Interviewer: The binder is a nanobody that covers a patch of helix, strand and loop on a Staphylococcus acetyltransferase. The target is: MKIERITPDEAINLYHCMKKIDQESQYMLYLPDERTFESPNLYQDLAENYYIGVKQNDNTIVGYLSVHISEIKKIKHIGYIHTGLMEDFHQQGFATKMFNESIQWAMSRGLRRLELTVITYNSPAINFYEKIGFKIEGIKRESVYMDGLYHDELYMAKLLEGQMSEVIESI

The starting nanobody is: QVQLQESGGGLVQAGGSLRLSCAVSGITFSENIMYWYRQAPGKQRELVAIILPRGGAAYADSAKGRFTISRDNTKNTVYLQMDNLKPEDTAVYYCNANDETGQYWGQGTQVTVSS

The two are predicted to dock like this:
């Protein structure tokens, strides 16, 4: 098992991972059969954004984390996180490794803030995000419709201020 | 095996206060996120407040500034202090916890706010 960047030529492998997770998890936004390879365009997404994955020896992708950064100058300091991990690979430290690698990358890139949203009843994920330094910033009301009901999400964020101070001193 | 039991509901006049309690057993309380929900007749159950193991809390807009969630890990109890109650706060209030094995709900406690 290895944790490394996902490249654009691995788009189909990533798609299979995402599709499998959609089928396993009540917490993913896509319904089990909703995601297609053509929309969103994963090749372009991988070319434009930071992706890291959990890969088996045969390069099968079993988990991923992406950081999206806006082109808008006022918000270029923010990374938006999406992540998923196949159920069989839970509780083996892979999520922690992906987040630690991504936090290191985000600091080296000059980001000051990482953020995500998470369904309010996804206790395992929320507990994990708190442990790695994310804080609740609010409730995103009725942002998910599922099983005839509207569900809320939490806004959570982690500030990355310490590394910026060290970089400034070197001038 | 997980049990949640709410108490502290009742009838109160508008502008009054109530304190809800939820006693929890069958889980490691100090490591679990705790939730208060409410459901008025004919409406969808809605989140009122959430408290994380390390003390972070968030509130629905309808509760912000009036309600306070807290926990006592020595008593395995989560609380909802409700101040300046309004008739629109009338609902059954539910304590909730969940994990990878499922969601756990109390039976609920009725809060009725009269004008």
């Amino acid at each position: 098992m290895k944790i490394e960047r996902i490249t654009p030529d691995e788009a189909i492998n990533l798609y299979h991972c995402m599709k499998k997770i959609d089928q396993e998890s009540q917490y993913m936004l896509y319904l089990p059969d909703e995601r297609t390879f053509e929309s969103p365009n994963l090749y372009q997404d991988l070319a434009e954004n930071y992706y890291i994955g959990v890969k088996q020896n045969d390069n099968t992708i079993v988990g991923y984390l992406s950081v999206h950064i806006s082109e808008i100058k006022k918000i270029k300091h923010i990374g938006y996180i999406h992540t998923g991990l196949m159920e069989d690979f839970h509780q083996q430290g892979f999520a922690t490794k992906m987040f630690n690698e991504s936090i290191q990358w985000a600091m080296s890139r000059g980001l000051r803030r990482l953020e995500l949203t998470v369904i309010t009843y996804n206790s395992p994920a929320i507990n994990f995000y708190e442990k790695i330094g994310f804080k609740i910033e609010g409730i995103k009301r009725e942002s998910v419709y599922m099983d005839g009901l509207y569900h809320d999400e939490l806004y959570m964020a982690k500030l990355l201020e310490g590394q910026m101070s060290e970089v400034i001193e070197s001038i | 095996q997980v049990q949640l039991q709410e108490s502290g509901g009742g009838l109160v006049q508008a502008g009054g206060s109530l304190r809800l309690s939820c006693a929890v057993s069958g889980i490691t309380f100090s490591e679990n996120i705790m939730y208060w929900y409410r459901q008025a007749p004919g409406k969808q159950r809605e989140l009122v407040a959430i408290i994380l193991p390390r003390g972070g809390a968030a509130y629905a807009d309808s509760a912000k500034g009036r309600f306070t969630i807290s926990r006592d890990n020595t008593k395995n109890t989560v609380y909802l202090q409700m101040d300046n109650l309004k008739p629109e706060d009338t609902a059954v209030y539910y304590c909730n916890a969940n994990d990878e094995t499922g969601q756990y709900w109390g039976q609920g406690t009725q809060v009725t706010v009269s004008s």

How do they meet?

Designer: The binder's CDR1 and CDR3 loops sit by the target helix containing S123 and N127, while CDR2 reaches from target E130 to the strand residues I136 and I139. Its framework meets target T120, R141 and Y150. Numbering is sequential along each chain, with no antibody scheme. All structures and binding effects here are computed, and none of these binders has been made or assayed.

Interviewer: What happens with Y35E in CDR1 and N98V in CDR3?

Designer: Predicted affinity decreases sharply, so the start remains the working design. Binder Y35 had rested against target T120 and Y121 and hydrogen bonded to the T120 backbone, while binder N98 bonded to target S123. The model cannot place the new design reliably. Trading an aromatic ring for a charge may be costly, but the two effects cannot be separated.

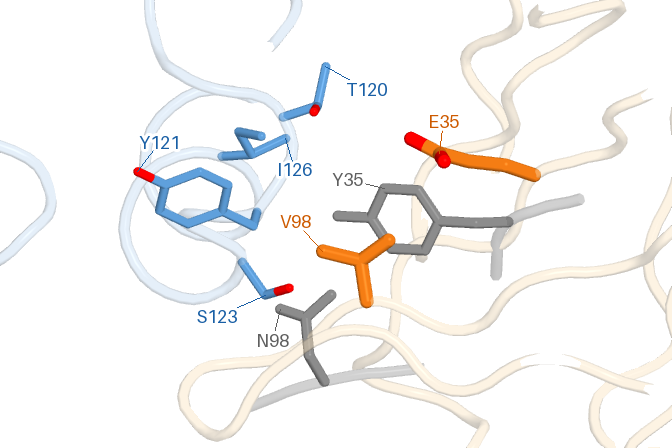
Y35E and N98V near target T120, Y121, S123 and I126, with old side chains gray, new ones orange and target residues blue. Dashes in these pictures mark polar contacts in a single prediction; a bond that most other predictions lack is treated as absent in the text.

Interviewer: And I33L in CDR1 with Y59K in CDR2?

Designer: The pair is predicted to be harmless but no help, and is not kept. Leucine retains contact with target I126 and N127 but gives up S123, while binder I50 picks up target T120. Either residue at 59 only grazes target I139.

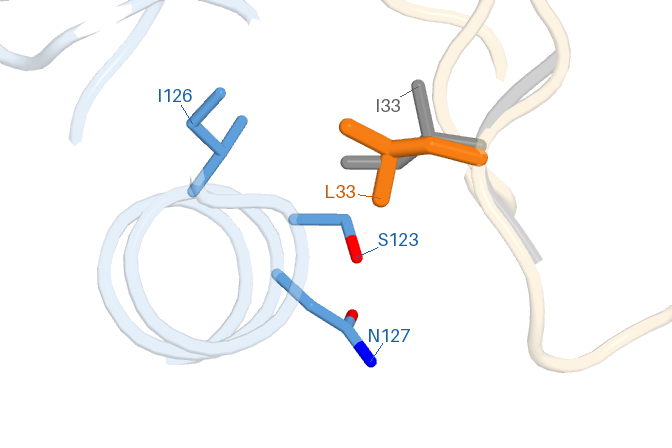
I33L beside target S123, I126 and N127.

Interviewer: How about M34L in CDR1 and P53V in CDR2?

Designer: This is predicted to bind better and becomes the working design. Position 34 has no stable contact before or after. Binder P53 only brushed target N127 and E130, whereas valine makes a backbone hydrogen bond to E130. Proline lacks a backbone NH, so replacing it plausibly allows that bond, though M34L may also contribute.

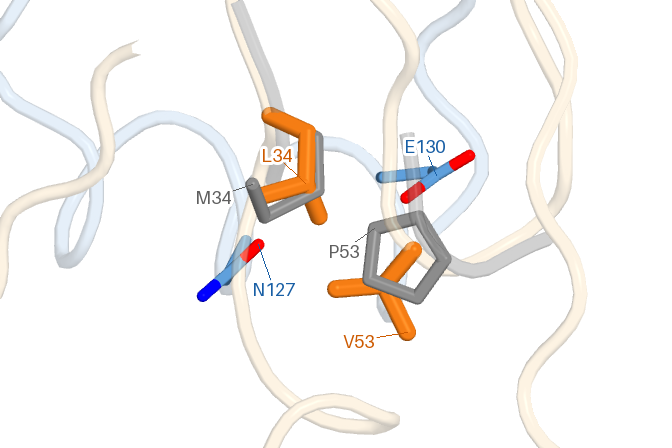
P53V and M34L, shown with target N127 and E130.

Interviewer: What of R54I and G56W, both in CDR2?

Designer: The calculation strongly disfavors them, and they are dropped. Isoleucine keeps the backbone bond to target E130 but loses arginine's salt bridge to it and the contact with target K131. Tryptophan reaches target K135, where glycine had only skimmed E130. Binder I50 and L52 lose target L154 and I126, respectively, and binder V53 loses its bond, suggesting that added bulk displaces the loop.

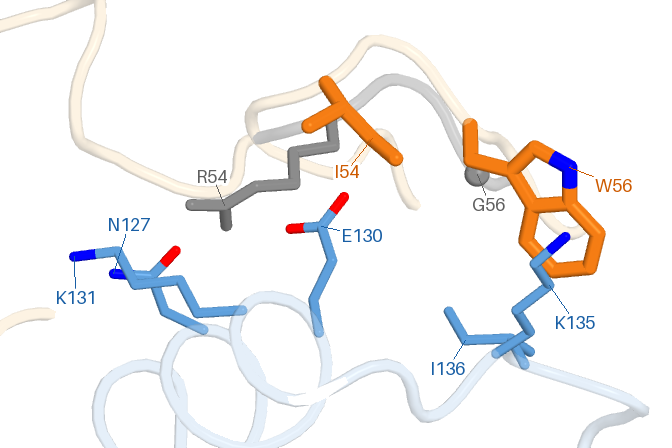
R54I and G56W near target E130, K131 and K135.

Interviewer: Suppose I33L is paired with Y35F?

Designer: That is predicted to bind worse, so the working design stands. Leucine again gives up target S123. Phenylalanine still touches target T120 but loses the hydrogen bond and the contact with target Y121. Binder L47 and A58 also lose target T120 and I139, respectively. Since I33L was tolerated in another pairing, the missing hydroxyl is the likelier cause.

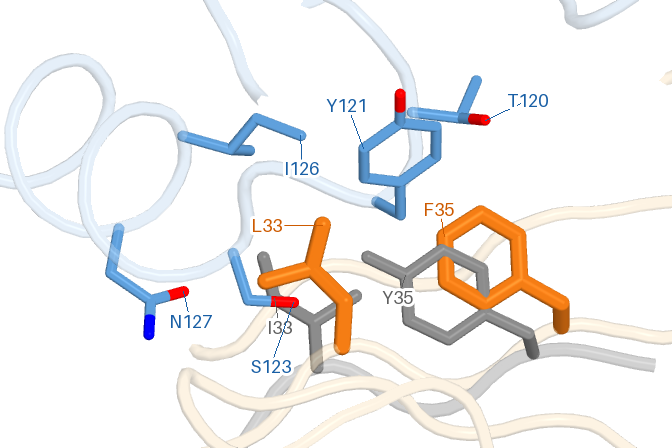
I33L and Y35F with target T120, Y121, S123, I126 and N127.

Interviewer: What about N98W and E100W in CDR3?

Designer: By the model, this design is far less likely to bind, and it is set aside. W98 leans on target S123 without asparagine's hydrogen bonds, and W100 loses glutamate's contact with target P124. Binder Y35 gains a bond to target S123, but the large rings probably fit this polar end of the helix poorly.

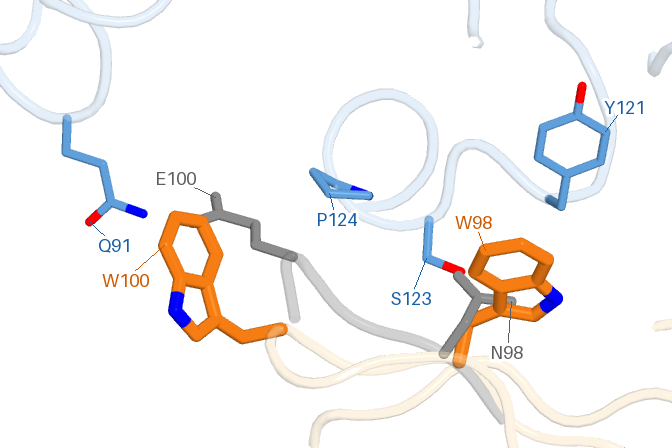
N98W and E100W near target S123 and P124.

Interviewer: And R54L with A57I, in CDR2?

Designer: Predicted affinity increases, and both enter the working design. Leucine keeps the backbone bond and the packing with target E130, and binder G56 gains a backbone bond to it. Position 57 stays at the fringe of target I136. The salt bridge and the target K131 contact vanish, as with R54I, so they appear dispensable. That earlier drop may therefore reflect G56W or isoleucine's branched shape.

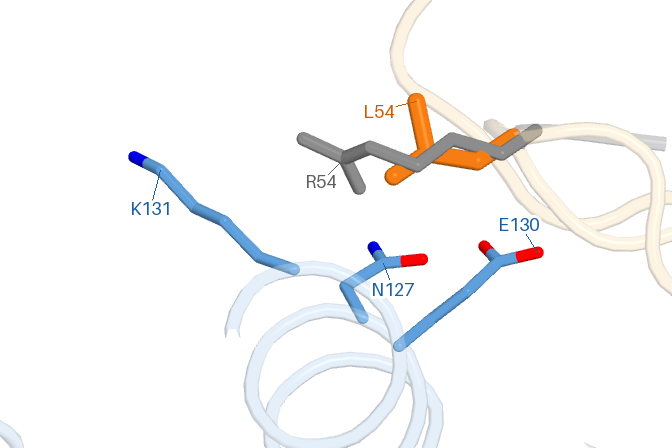
R54L beside target N127, E130 and K131.

Interviewer: What do N32S in CDR1 and N98G in CDR3 do?

Designer: Together they are predicted to be helpful, and both are carried forward. Position 32 makes no lasting contact either way. Glycine gives up the backbone bond to target S123, but binder D99 now makes one, and binder Q103 bonds to target S123 and the Y121 backbone. Glycine may let CDR3 settle differently, although N32S could share the credit.

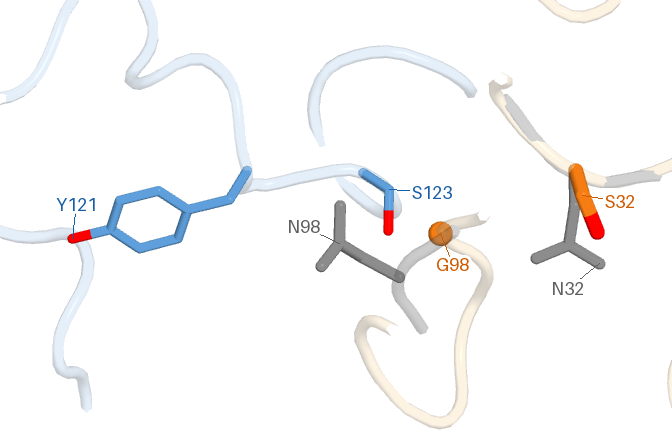
N98G and N32S, shown with target Y121 and S123.

Interviewer: How does A58P in CDR2 fare with G98A?

Designer: It is predicted to bind much worse, and neither stays. Proline touches target I136 and I139 as alanine did, and position 98 still only grazes target S123. The losses lie elsewhere: binder L47 leaves target I139, binder D99 loses its bond, and binder E100 leaves target P124. Both substitutions restrict the backbone, which may shift their neighbors.

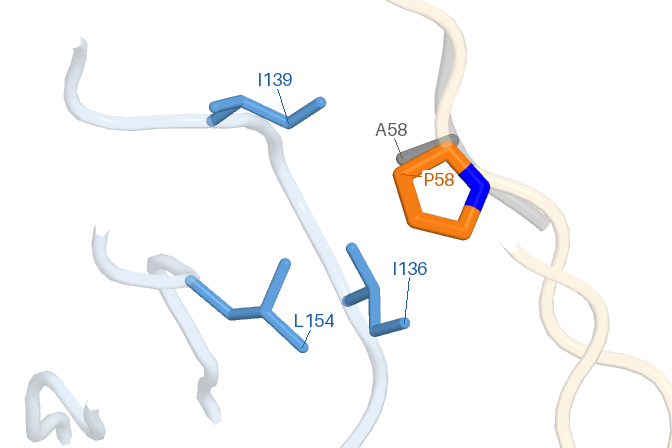
A58P near target I136, I139 and L154.

Interviewer: And A58K with G102P in CDR3?

Designer: Predicted affinity falls steeply, so the working design is unchanged. Lysine adds target E137 and G138 to alanine's contacts, while proline loses glycine's faint touch on target S123. Binder D61 loses its salt bridge to target R141, binder E100 leaves target P124, and binder Q103 loses its bond to target Y121. A long charged side chain or a stiffened CDR3 could be responsible.

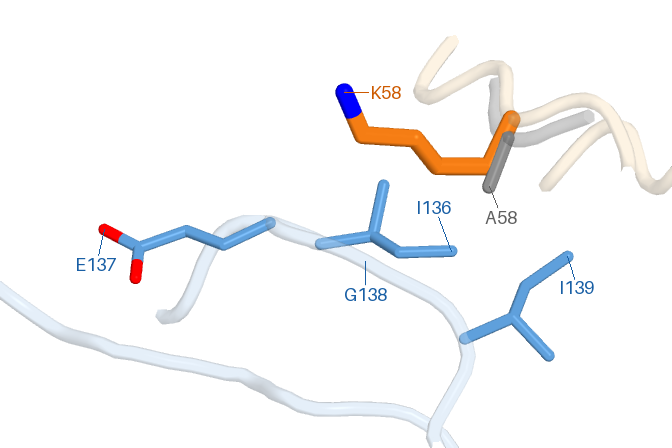
A58K along target I136, E137, G138 and I139.

Interviewer: What about E31D in CDR1 with E100D?

Designer: The calculation is indifferent, and they are not adopted. Position 31 bonds to target N127 through its backbone, which aspartate can do too. The shorter D100 only brushes target Q91, P124 and N127, so glutamate's firmer contact with P124 seems to matter little.

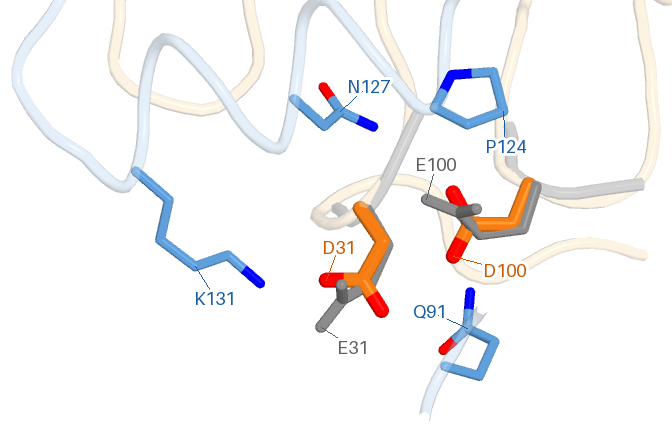
E100D and E31D near target Q91, P124 and N127.

Interviewer: What comes of I33M and Y59G?

Designer: They are predicted to be harmful and are discarded. Methionine retains target S123 and I126 but loses N127. Position 59 remains marginal to target I139, though glycine could loosen the binder's strand. The contacts do not settle which matters.

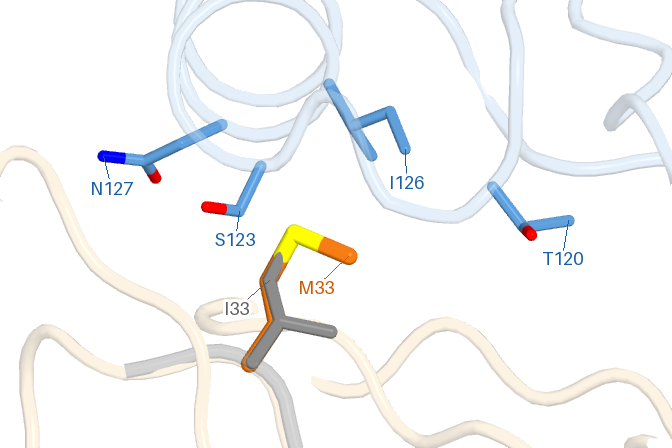
I33M beside target S123, I126 and N127.

Interviewer: And D99N with T101F, in CDR3?

Designer: Predicted affinity is about the same, so the working design stays. Asparagine loses the backbone bond to target S123, leaving only light contact with it and P124, and binder E100 leaves target P124. Neither residue at 101 engages the target steadily. These lost contacts seem individually minor.

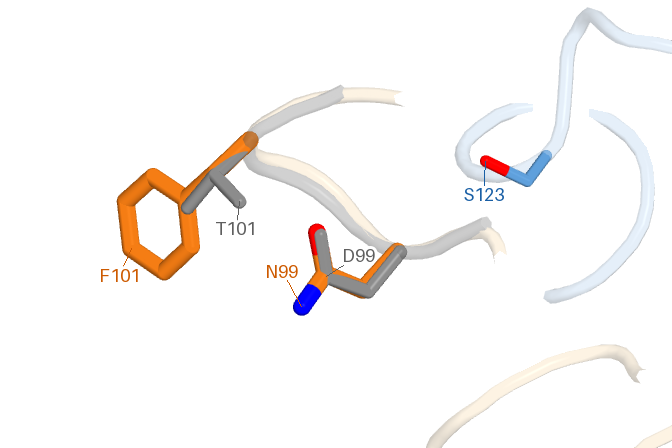
D99N and T101F, shown with target S123.

Interviewer: What about D99T with G102F?

Designer: The pair is predicted to be neutral and is not retained. Threonine preserves the backbone bond to target S123, which needs no acidic side chain. Phenylalanine loses glycine's slight contact with that serine and finds no steady partner, so its bulk apparently goes unused.

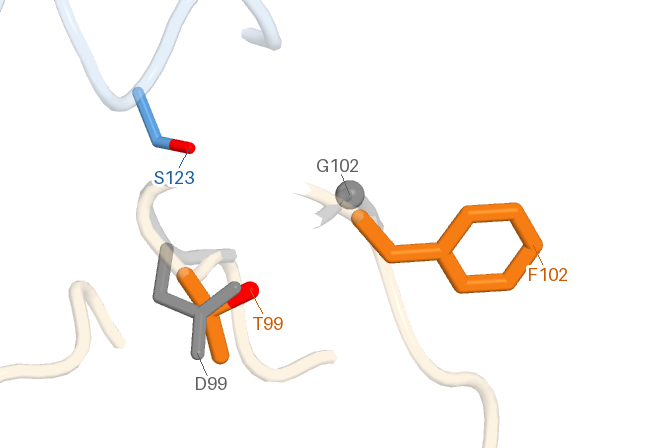
D99T and G102F, shown with target S123.

Interviewer: And L52Y with L54N, in CDR2?

Designer: The model strongly disfavors this design, and it is dropped. Binder L52 had nestled among target I126, E130 and I136, with binder L54 against E130. No reliable binding arrangement emerges, so the new contacts are unknown. Tyrosine may be too large for that spot, but L54N could also contribute.

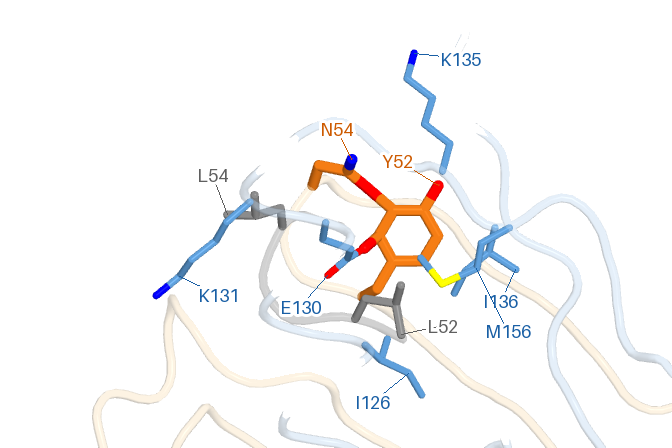
L52Y and L54N near target I126, E130 and I136.

Interviewer: Which design is best overall?

Designer: The one carrying N32S, M34L, P53V, R54L, A57I and N98G. It is predicted to bind far better than the start, with a confidently modelled interface. Its sequence is: QVQLQESGGGLVQAGGSLRLSCAVSGITFSESILYWYRQAPGKQRELVAIILVLGGIAYADSAKGRFTISRDNTKNTVYLQMDNLKPEDTAVYYCNAGDETGQYWGQGTQVTVSS

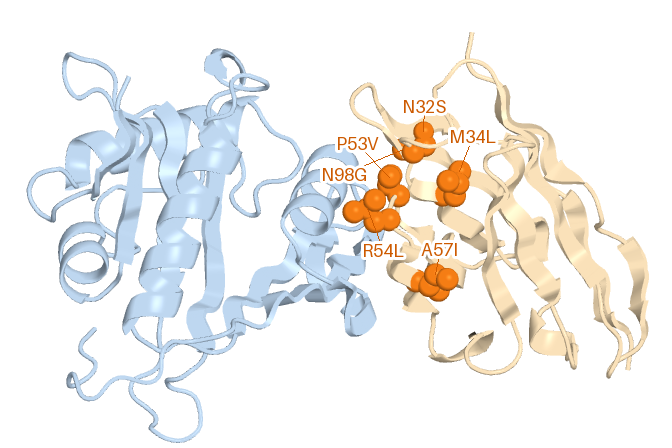
The whole final complex, with the target pale blue, the binder pale orange and side chains that differ from the start as orange spheres.

Interviewer: What does this target want from a binder?

Designer: The predictions favor aliphatic side chains at binder 33 and 52 around target I126, tyrosine at 35 to bond with target T120, and alanine at 58 against target I136 and I139. They favor a CDR2 whose backbone bonds to target E130, with valine at 53, leucine at 54 and glycine at 56. In CDR3, glycine at 98 accompanies bonds from binder Q103 to target Y121 and S123. Binder Q44, L47, I50 and D61, never varied, supply the remaining polar, hydrophobic and salt-bridge contacts.

Because substitutions came in pairs, the cautions are inferences: avoid large rings at binder 52, 56, 98 and 100, proline at 53, 58 and 102, lysine at 58, and loss of the tyrosine at 35.